# Reading a minibinder interface on a DUF4440 protein

The target is a DUF4440 domain-containing protein from Cytophagales, possibly one domain of it: MNRVPTLSWHYKANSDLMKYLFSFLCALTSVTAFAQADKTEEQILNLSKRKFDWLTGKNYDSMLVNFDSRLQFVHSNGWTETRQEIIDDLKSGKLNYQKITIHQATARVYAASAVVVGTGKFEGLNQGTPFALDLRYTEVYVRDGHRWKLASRHANRMP

The starting design is a 64-residue helical minibinder: GEDETRRNQAIMRAFLLEARRRGVDDPGEPIPALQRRFGADTFVALFKAADPDLQNLVLDFLKI

The two are predicted to dock like this:
Amino acid sequence: MNRVPTLSWHYKANSDLMKYLFSFLCALTSVTAFAQADKTEEQILNLSKRKFDWLTGKNYDSMLVNFDSRLQFVHSNGWTETRQEIIDDLKSGKLNYQKITIHQATARVYAASAVVVGTGKFEGLNQGTPFALDLRYTEVYVRDGHRWKLASRHANRMP
Amino acid sequence: GEDETRRNQAIMRAFLLEARRRGVDDPGEPIPALQRRFGADTFVALFKAADPDLQNLVLDFLKI
Repeated sequence: MNRVPTLSWHYKANSDLMKYLFSFLCALTSVTAFAQADKTEEQILNLSKRKFDWLTGKNYDSMLVNFDSRLQFVHSNGWTETRQEIIDDLKSGKLNYQKITIHQATARVYAASAVVVGTGKFEGLNQGTPFALDLRYTEVYVRDGHRWKLASRHANRMP
Repeated sequence: GEDETRRNQAIMRAFLLEARRRGVDDPGEPIPALQRRFGADTFVALFKAADPDLQNLVLDFLKI
């Protein structure tokens, strides 16, 4: 009676297959996590770029939605403004960004926060005085519900 | 003329250096004060004609 030991052979082959499927699933989840991190970094860099367009374009509604209520906006001279104070200075014309050219920026995402470091040329008027400054800046974004919001910006003049 | 420009720039420099020396105690709003003293158009002309050190000193007192 030559019965093929199909159950034992089938079970061993299935056990090896399950090990390969587990390894493939683990690899797939790692690739998916990489893709999500890259998308979030791009999302943060795009938000940072649009923020500069809101400053030059005086889009106060976008600032209110996308800036954290506890924002600290640290200017290149070290003076700090709240979200409302920077909006008020833009509304009054005390600060007028006319052109912002970003040279480079990178984002690093840490779970519920992200950090952007960049450089750019910032041109405009402050109370009629023209400025054209190369700035290095750091920006911190925090997740608030389903939205990323600017929580801190600190700029300094480059030599 | 040129003598008045140099005098006014010396006033600007001295005022801003004193404001910087006072630093965190009371920087105030020294640029608006200079603008009230000279007038807005004259202040901008004095700034544009200033050497780089004075220009940088003025810019250090602006929110940018």

The site consists mostly of target strands, which present His75, Trp79, Glu81, Asn126, Thr129, Pro130, Phe131, Leu133 and Arg157. Loops add Ser76, Asn77 and Gln127, and a helix supplies Asp89. The binder meets this surface with its second, third and fourth helices and its C-terminal tail. Every structure and binding outcome here comes from computation rather than experiment.

## Trial 1: L59Y + I64V

This pair makes a far better predicted binder. In the binder's fourth helix, Leu59 reaches only the target's Phe131, whereas tyrosine also covers Leu133 and Arg157, plausibly because of its broad ring. At the tail's end, Val64 keeps isoleucine's contacts with the target's His75, Phe131 and Leu133 and adds backbone hydrogen bonds to Ser76 and Arg153. The binder's Pro32 and Phe43 gain contacts, while its Asn56 loses some. The two mutations share the credit, and both enter the baseline, the best design so far.

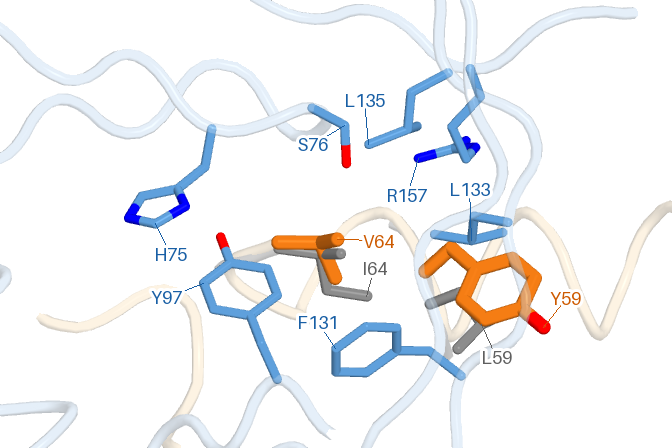
L59Y and I64V near the target's Ser76, Phe131, Leu133 and Arg157, with old side chains gray, new ones orange and target residues blue. Here and below, any dashes link polar atoms that lie close in one sampled model; the discussion ignores those that don't recur across predictions.

## Trial 2: V64Q

Computed binding goes down sharply. Glutamine still touches the target's Phe131 and Leu133 and adds a hydrogen bond to Ser76, but the backbone bond to Arg153 disappears. A polar amide probably suits this hydrophobic patch poorly, even with a bonding partner. Val64 stays.

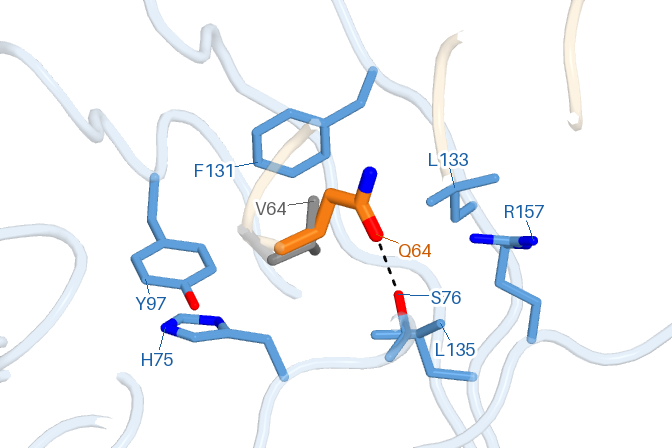
V64Q with the target's His75, Ser76, Phe131 and Leu133.

## Trial 3: D25T + Y59I

These mutations are predicted to impair binding greatly. Binder loop position 25 only grazes the target's Trp79, before and after. Ile59 retains Leu133 but gives up Phe131 and Arg157, making the missing ring the likelier cause. The baseline stands.

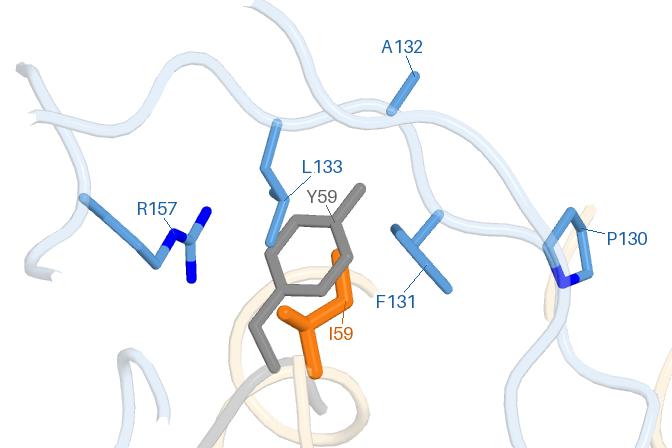
Y59I with the target's Phe131, Leu133 and Arg157.

## Trial 4: Y59V + K63L

By the model, this design is much less likely to bind, and it is dropped. Val59 loses the target's Phe131. In the tail, Leu63 still rests against the target's His75 and Trp79 but cannot form lysine's salt bridges to Glu81 and Asp89. This trial alone cannot separate the two losses.

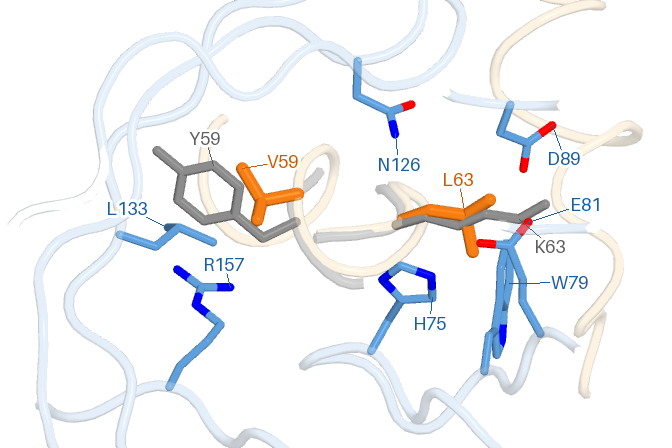
Y59V and K63L with the target's Trp79, Glu81, Asp89, Leu133 and Arg157.

## Trial 5: L62M

Computed binding goes up, and Met62 joins the baseline. Like leucine, this tail residue lies against the target's Asn126 and Thr129 and bonds to Asn77 through its backbone. The unchanged contacts do not explain the gain, though flexible, unbranched methionine may fit more snugly.

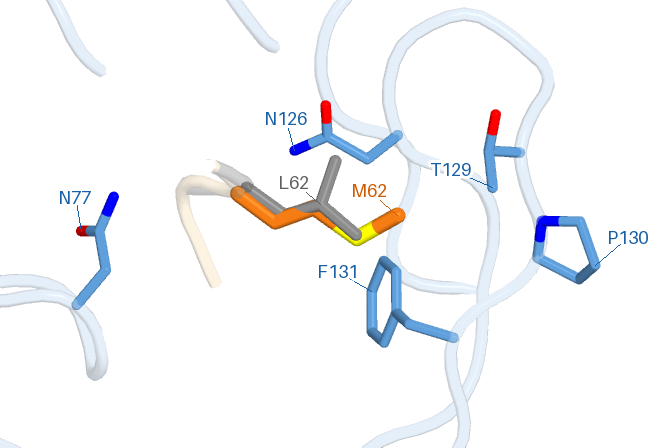
L62M with the target's Asn77, Asn126 and Thr129.

## Trial 6: G28W + K63V

Predicted binding is about level. In the binder's second helix, Gly28 hardly meets the target, while tryptophan reaches Asp89, Lys94 and Gln127. Val63 keeps His75 and a backbone bond to Asn126 but loses Trp79 and the salt bridges. A gain may offset a loss, or both may matter little. Neither mutation is kept.

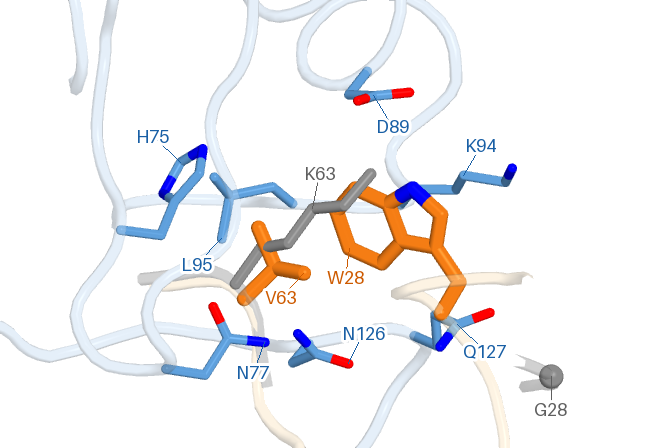
G28W and K63V with the target's His75, Asp89, Lys94 and Gln127.

## Trial 7: F43L + K63E

The result is a far poorer predicted binder. Leu43, in the third helix, nearly loses the contact that phenylalanine makes with the target's Thr129. Glu63 finds a salt bridge to the target's Lys94 but brings negative charge close to Glu81 and Asp89. Repulsion and lost packing could both contribute, and the baseline holds.

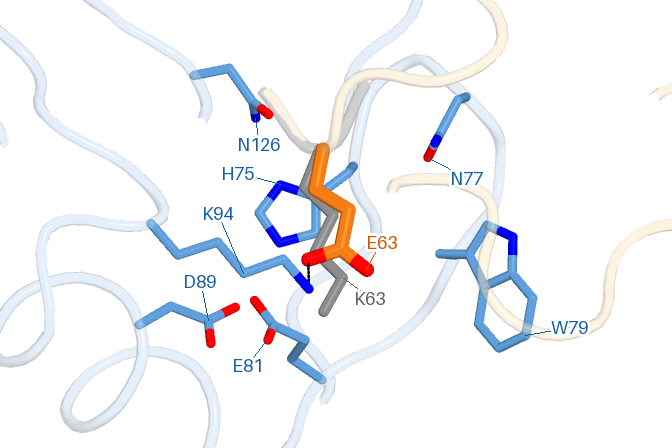
K63E with the target's Glu81, Asp89 and Lys94.

## Trial 8: K63L

Computed binding is essentially unchanged. Leucine gives up the salt bridges but preserves packing with the target's His75, Trp79 and Glu81, and the binder's Pro27 gains a backbone bond to Gln127. The bridges therefore seem dispensable, which points to Y59V as the main problem in trial 4. Lys63 remains.

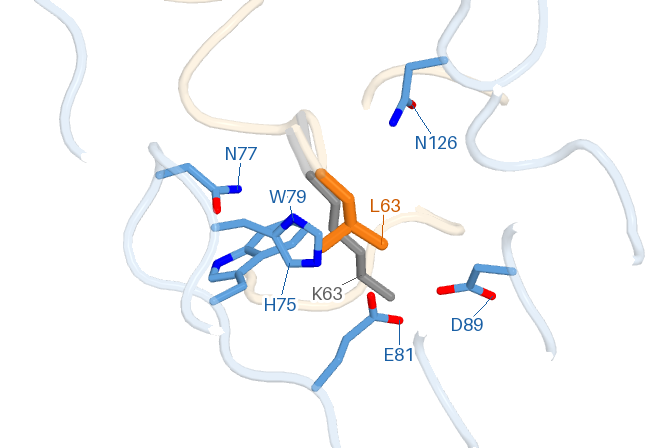
K63L with the target's His75, Trp79, Glu81 and Asp89.

## Trial 9: F47D

The model finds this variant much less likely to bind. Phe47, in the third helix, lies against the target's Thr129, whereas aspartate merely brushes Pro130. A short, charged side chain probably cannot replace the ring's nonpolar surface, so phenylalanine is retained.

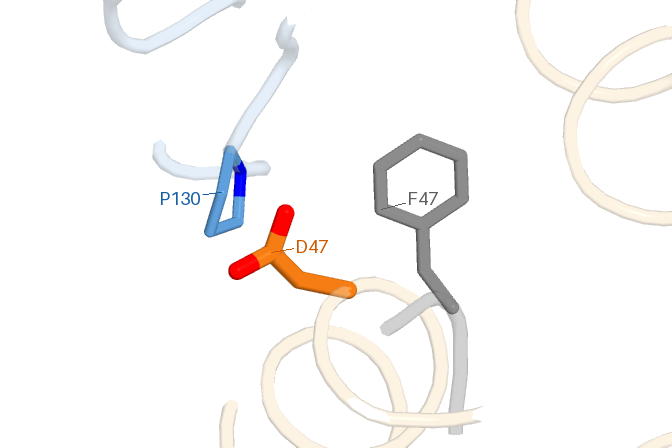
F47D near the target's Pro130, with the old binder laid onto the new pose.

## Trial 10: Y59I + V64P

Predicted binding falls steeply, and the pair is discarded. The model cannot place this binder reliably, so no new contacts can be read. Both original residues cover the target's Phe131 and Leu133. Isoleucine removes the ring, and proline restricts the tail and lacks a backbone NH, so either could be disruptive.

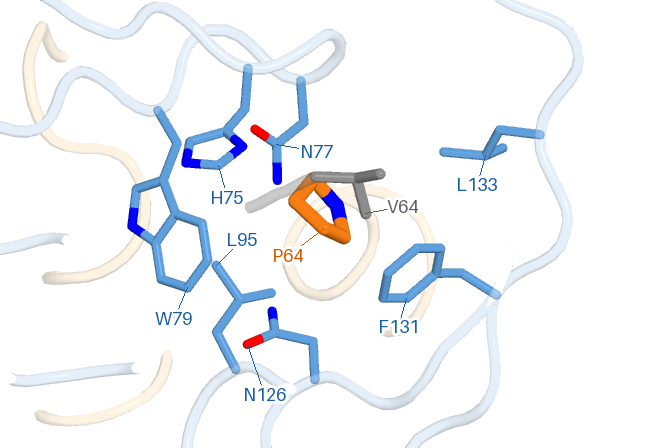
V64P with the target's His75, Phe131 and Leu133.

## Trial 11: D60T + K63V

Together these are predicted to impair binding severely. Asp60, in the fourth helix, forms a salt bridge with the target's Arg157 and a backbone bond to Asn77, and threonine scarcely reaches either. Val63 again loses the salt bridges. Because trial 6 tolerates K63V, suspicion falls on D60T, although Trp28 may be compensating there. Neither is adopted.

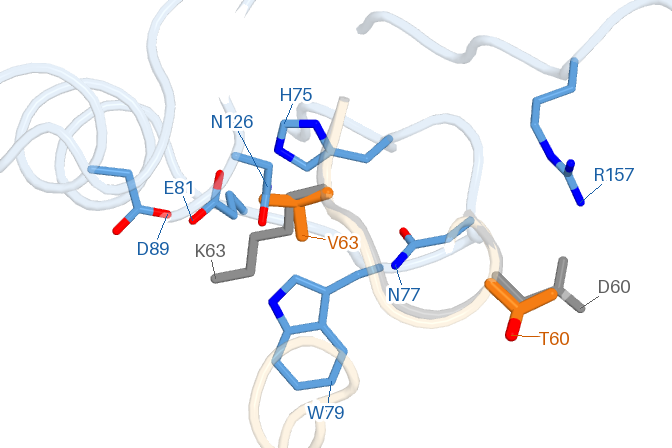
D60T and K63V with the target's Asn77, Glu81, Asp89 and Arg157.

## Trial 12: F43Q + V44L

This is a much poorer predicted binder. In the third helix, Leu44 touches the target's Pro130 as valine does, but Gln43 has no lasting contact in place of phenylalanine's with Thr129. The binder's Gln35 also loses its bonds to Gln127 and Thr129. As in trial 7, removing Phe43 may unsettle this side of the interface. The baseline is unchanged.

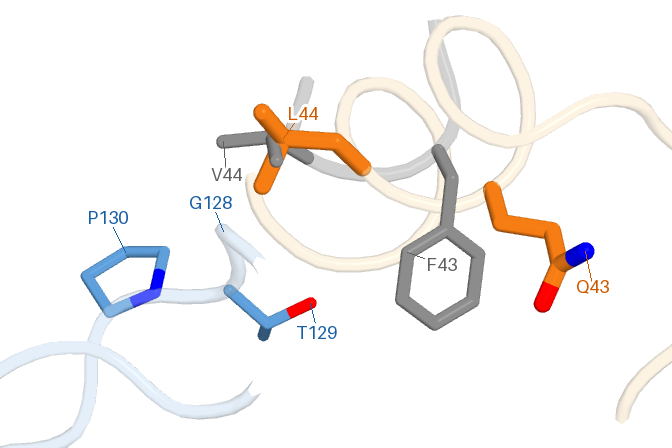
F43Q and V44L with the target's Thr129 and Pro130.

## Trial 13: I31L

The prediction hardly moves. Ile31, in the second helix, only skims the target's Thr129, and leucine makes no persistent contact. There seems to be little to lose here, and the swap is not kept.

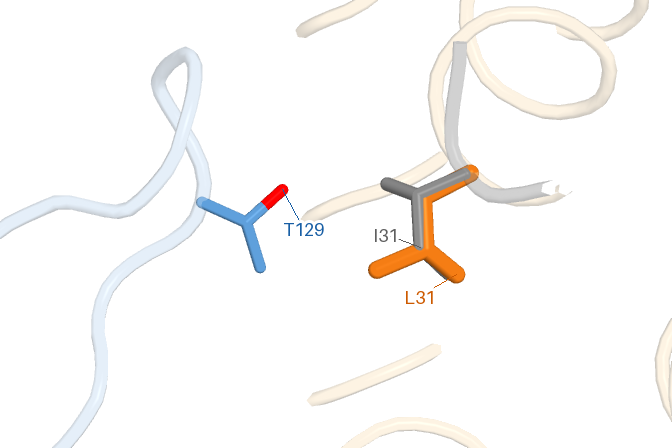
I31L with the target's Thr129.

## Trial 14: I31H + P32A

This pair is predicted to improve binding. His31 lies against the target's Gln127 and hydrogen-bonds to it and to Thr129, which neither isoleucine nor leucine can do with its side chain. Ala32 largely gives up proline's contact with Gln127. A polar ring plausibly suits this polar edge, though replacing proline may also help the helix. Both enter the baseline.

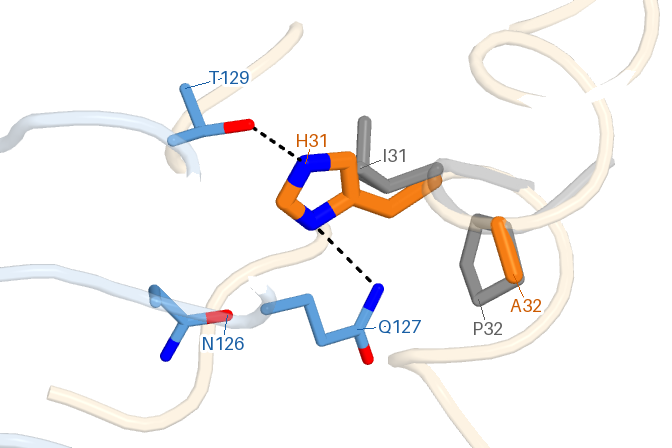
I31H and P32A with the target's Gln127 and Thr129.

## Trial 15: G28A + M62S

Computed binding drops a long way. Ala28 preserves glycine's backbone bond to the target's Gln127. Ser62 adds a hydrogen bond to Asn126 but no longer reaches Thr129, which leucine and methionine both cover. Lost bulk is the more visible explanation, though alanine's effect is not isolated. Both are set aside.

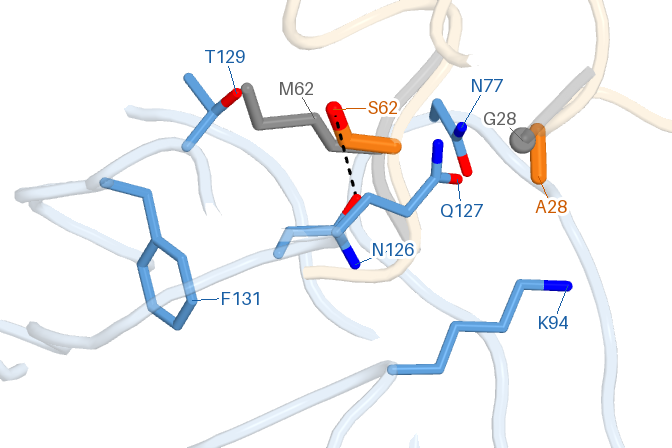
G28A and M62S with the target's Asn126, Gln127 and Thr129.

## Trial 16: Q35D + F47L

By the model, binding becomes far less likely. In the second helix, the shorter Asp35 loses glutamine's hydrogen bonds to the target's Thr129 and the Gln127 backbone. Leu47 makes only glancing contact with Thr129 and Pro130. The binder's Gly28 and His31 also lose bonds to Gln127, suggesting that the region shifts. The baseline keeps Gln35 and Phe47.

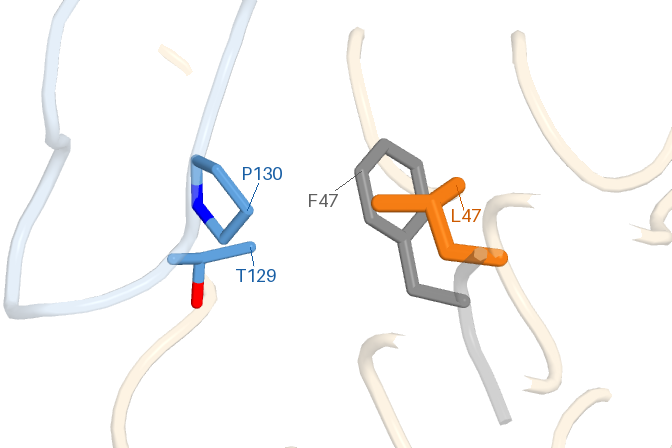
F47L with the target's Thr129 and Pro130.

## Trial 17: K48L + Y59T

This design is a poorer predicted binder and is not kept. Leu48, in the third helix, sits more closely against the target's Pro130 than lysine does. Thr59 retains Leu133 and Arg157 but loses Phe131, as isoleucine and valine do. The decline is milder than in those trials, perhaps because Leu48 compensates, although the baseline also differs.

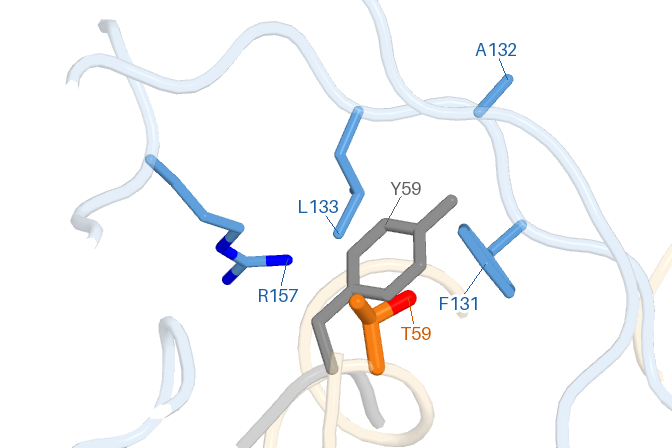
Y59T with the target's Phe131, Leu133 and Arg157.

## The final design

The best design comes from trial 14 and carries I31H + P32A + L59Y + L62M + I64V: GEDETRRNQAIMRAFLLEARRRGVDDPGEPHAALQRRFGADTFVALFKAADPDLQNLVYDFMKV

It is a far better predicted binder than the start, and its interface is modelled with confidence.

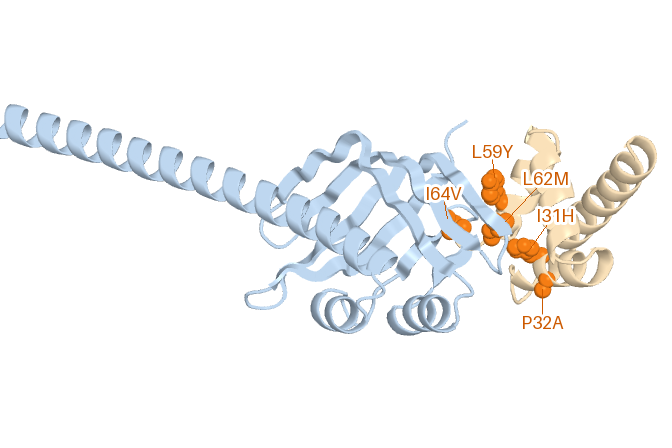
The final complex, with the target pale blue, the binder pale orange and side chains that differ from the start as orange spheres.

## What this target wants from a binder

The predictions favor covering the target's Phe131 and Leu133 with tyrosine at binder position 59 and a compact nonpolar residue, valine, at 64. Nearby, they favor Asp60 opposite the target's Arg157, Met62 against Asn126 and Thr129, and a tail backbone free to bond with His75, Ser76 and Asn77. Binder position 63 accepts lysine or leucine over the target's His75 and Trp79.

Along the target's Gln127 and Thr129, the preferred binder residues are the hydrogen-bonding His31, tested only with Ala32, and Gln35, together with the aromatic Phe43 and Phe47.

The clearest things to avoid are glutamine at 64 and aspartate at 47. Paired mutations also argue, less directly, against small branched residues at 59, removing the charge at 60, serine at 62, glutamate at 63, proline at 64, aspartate at 35, and replacing either phenylalanine. In these models, an added hydrogen bond does not by itself make up for lost nonpolar contact.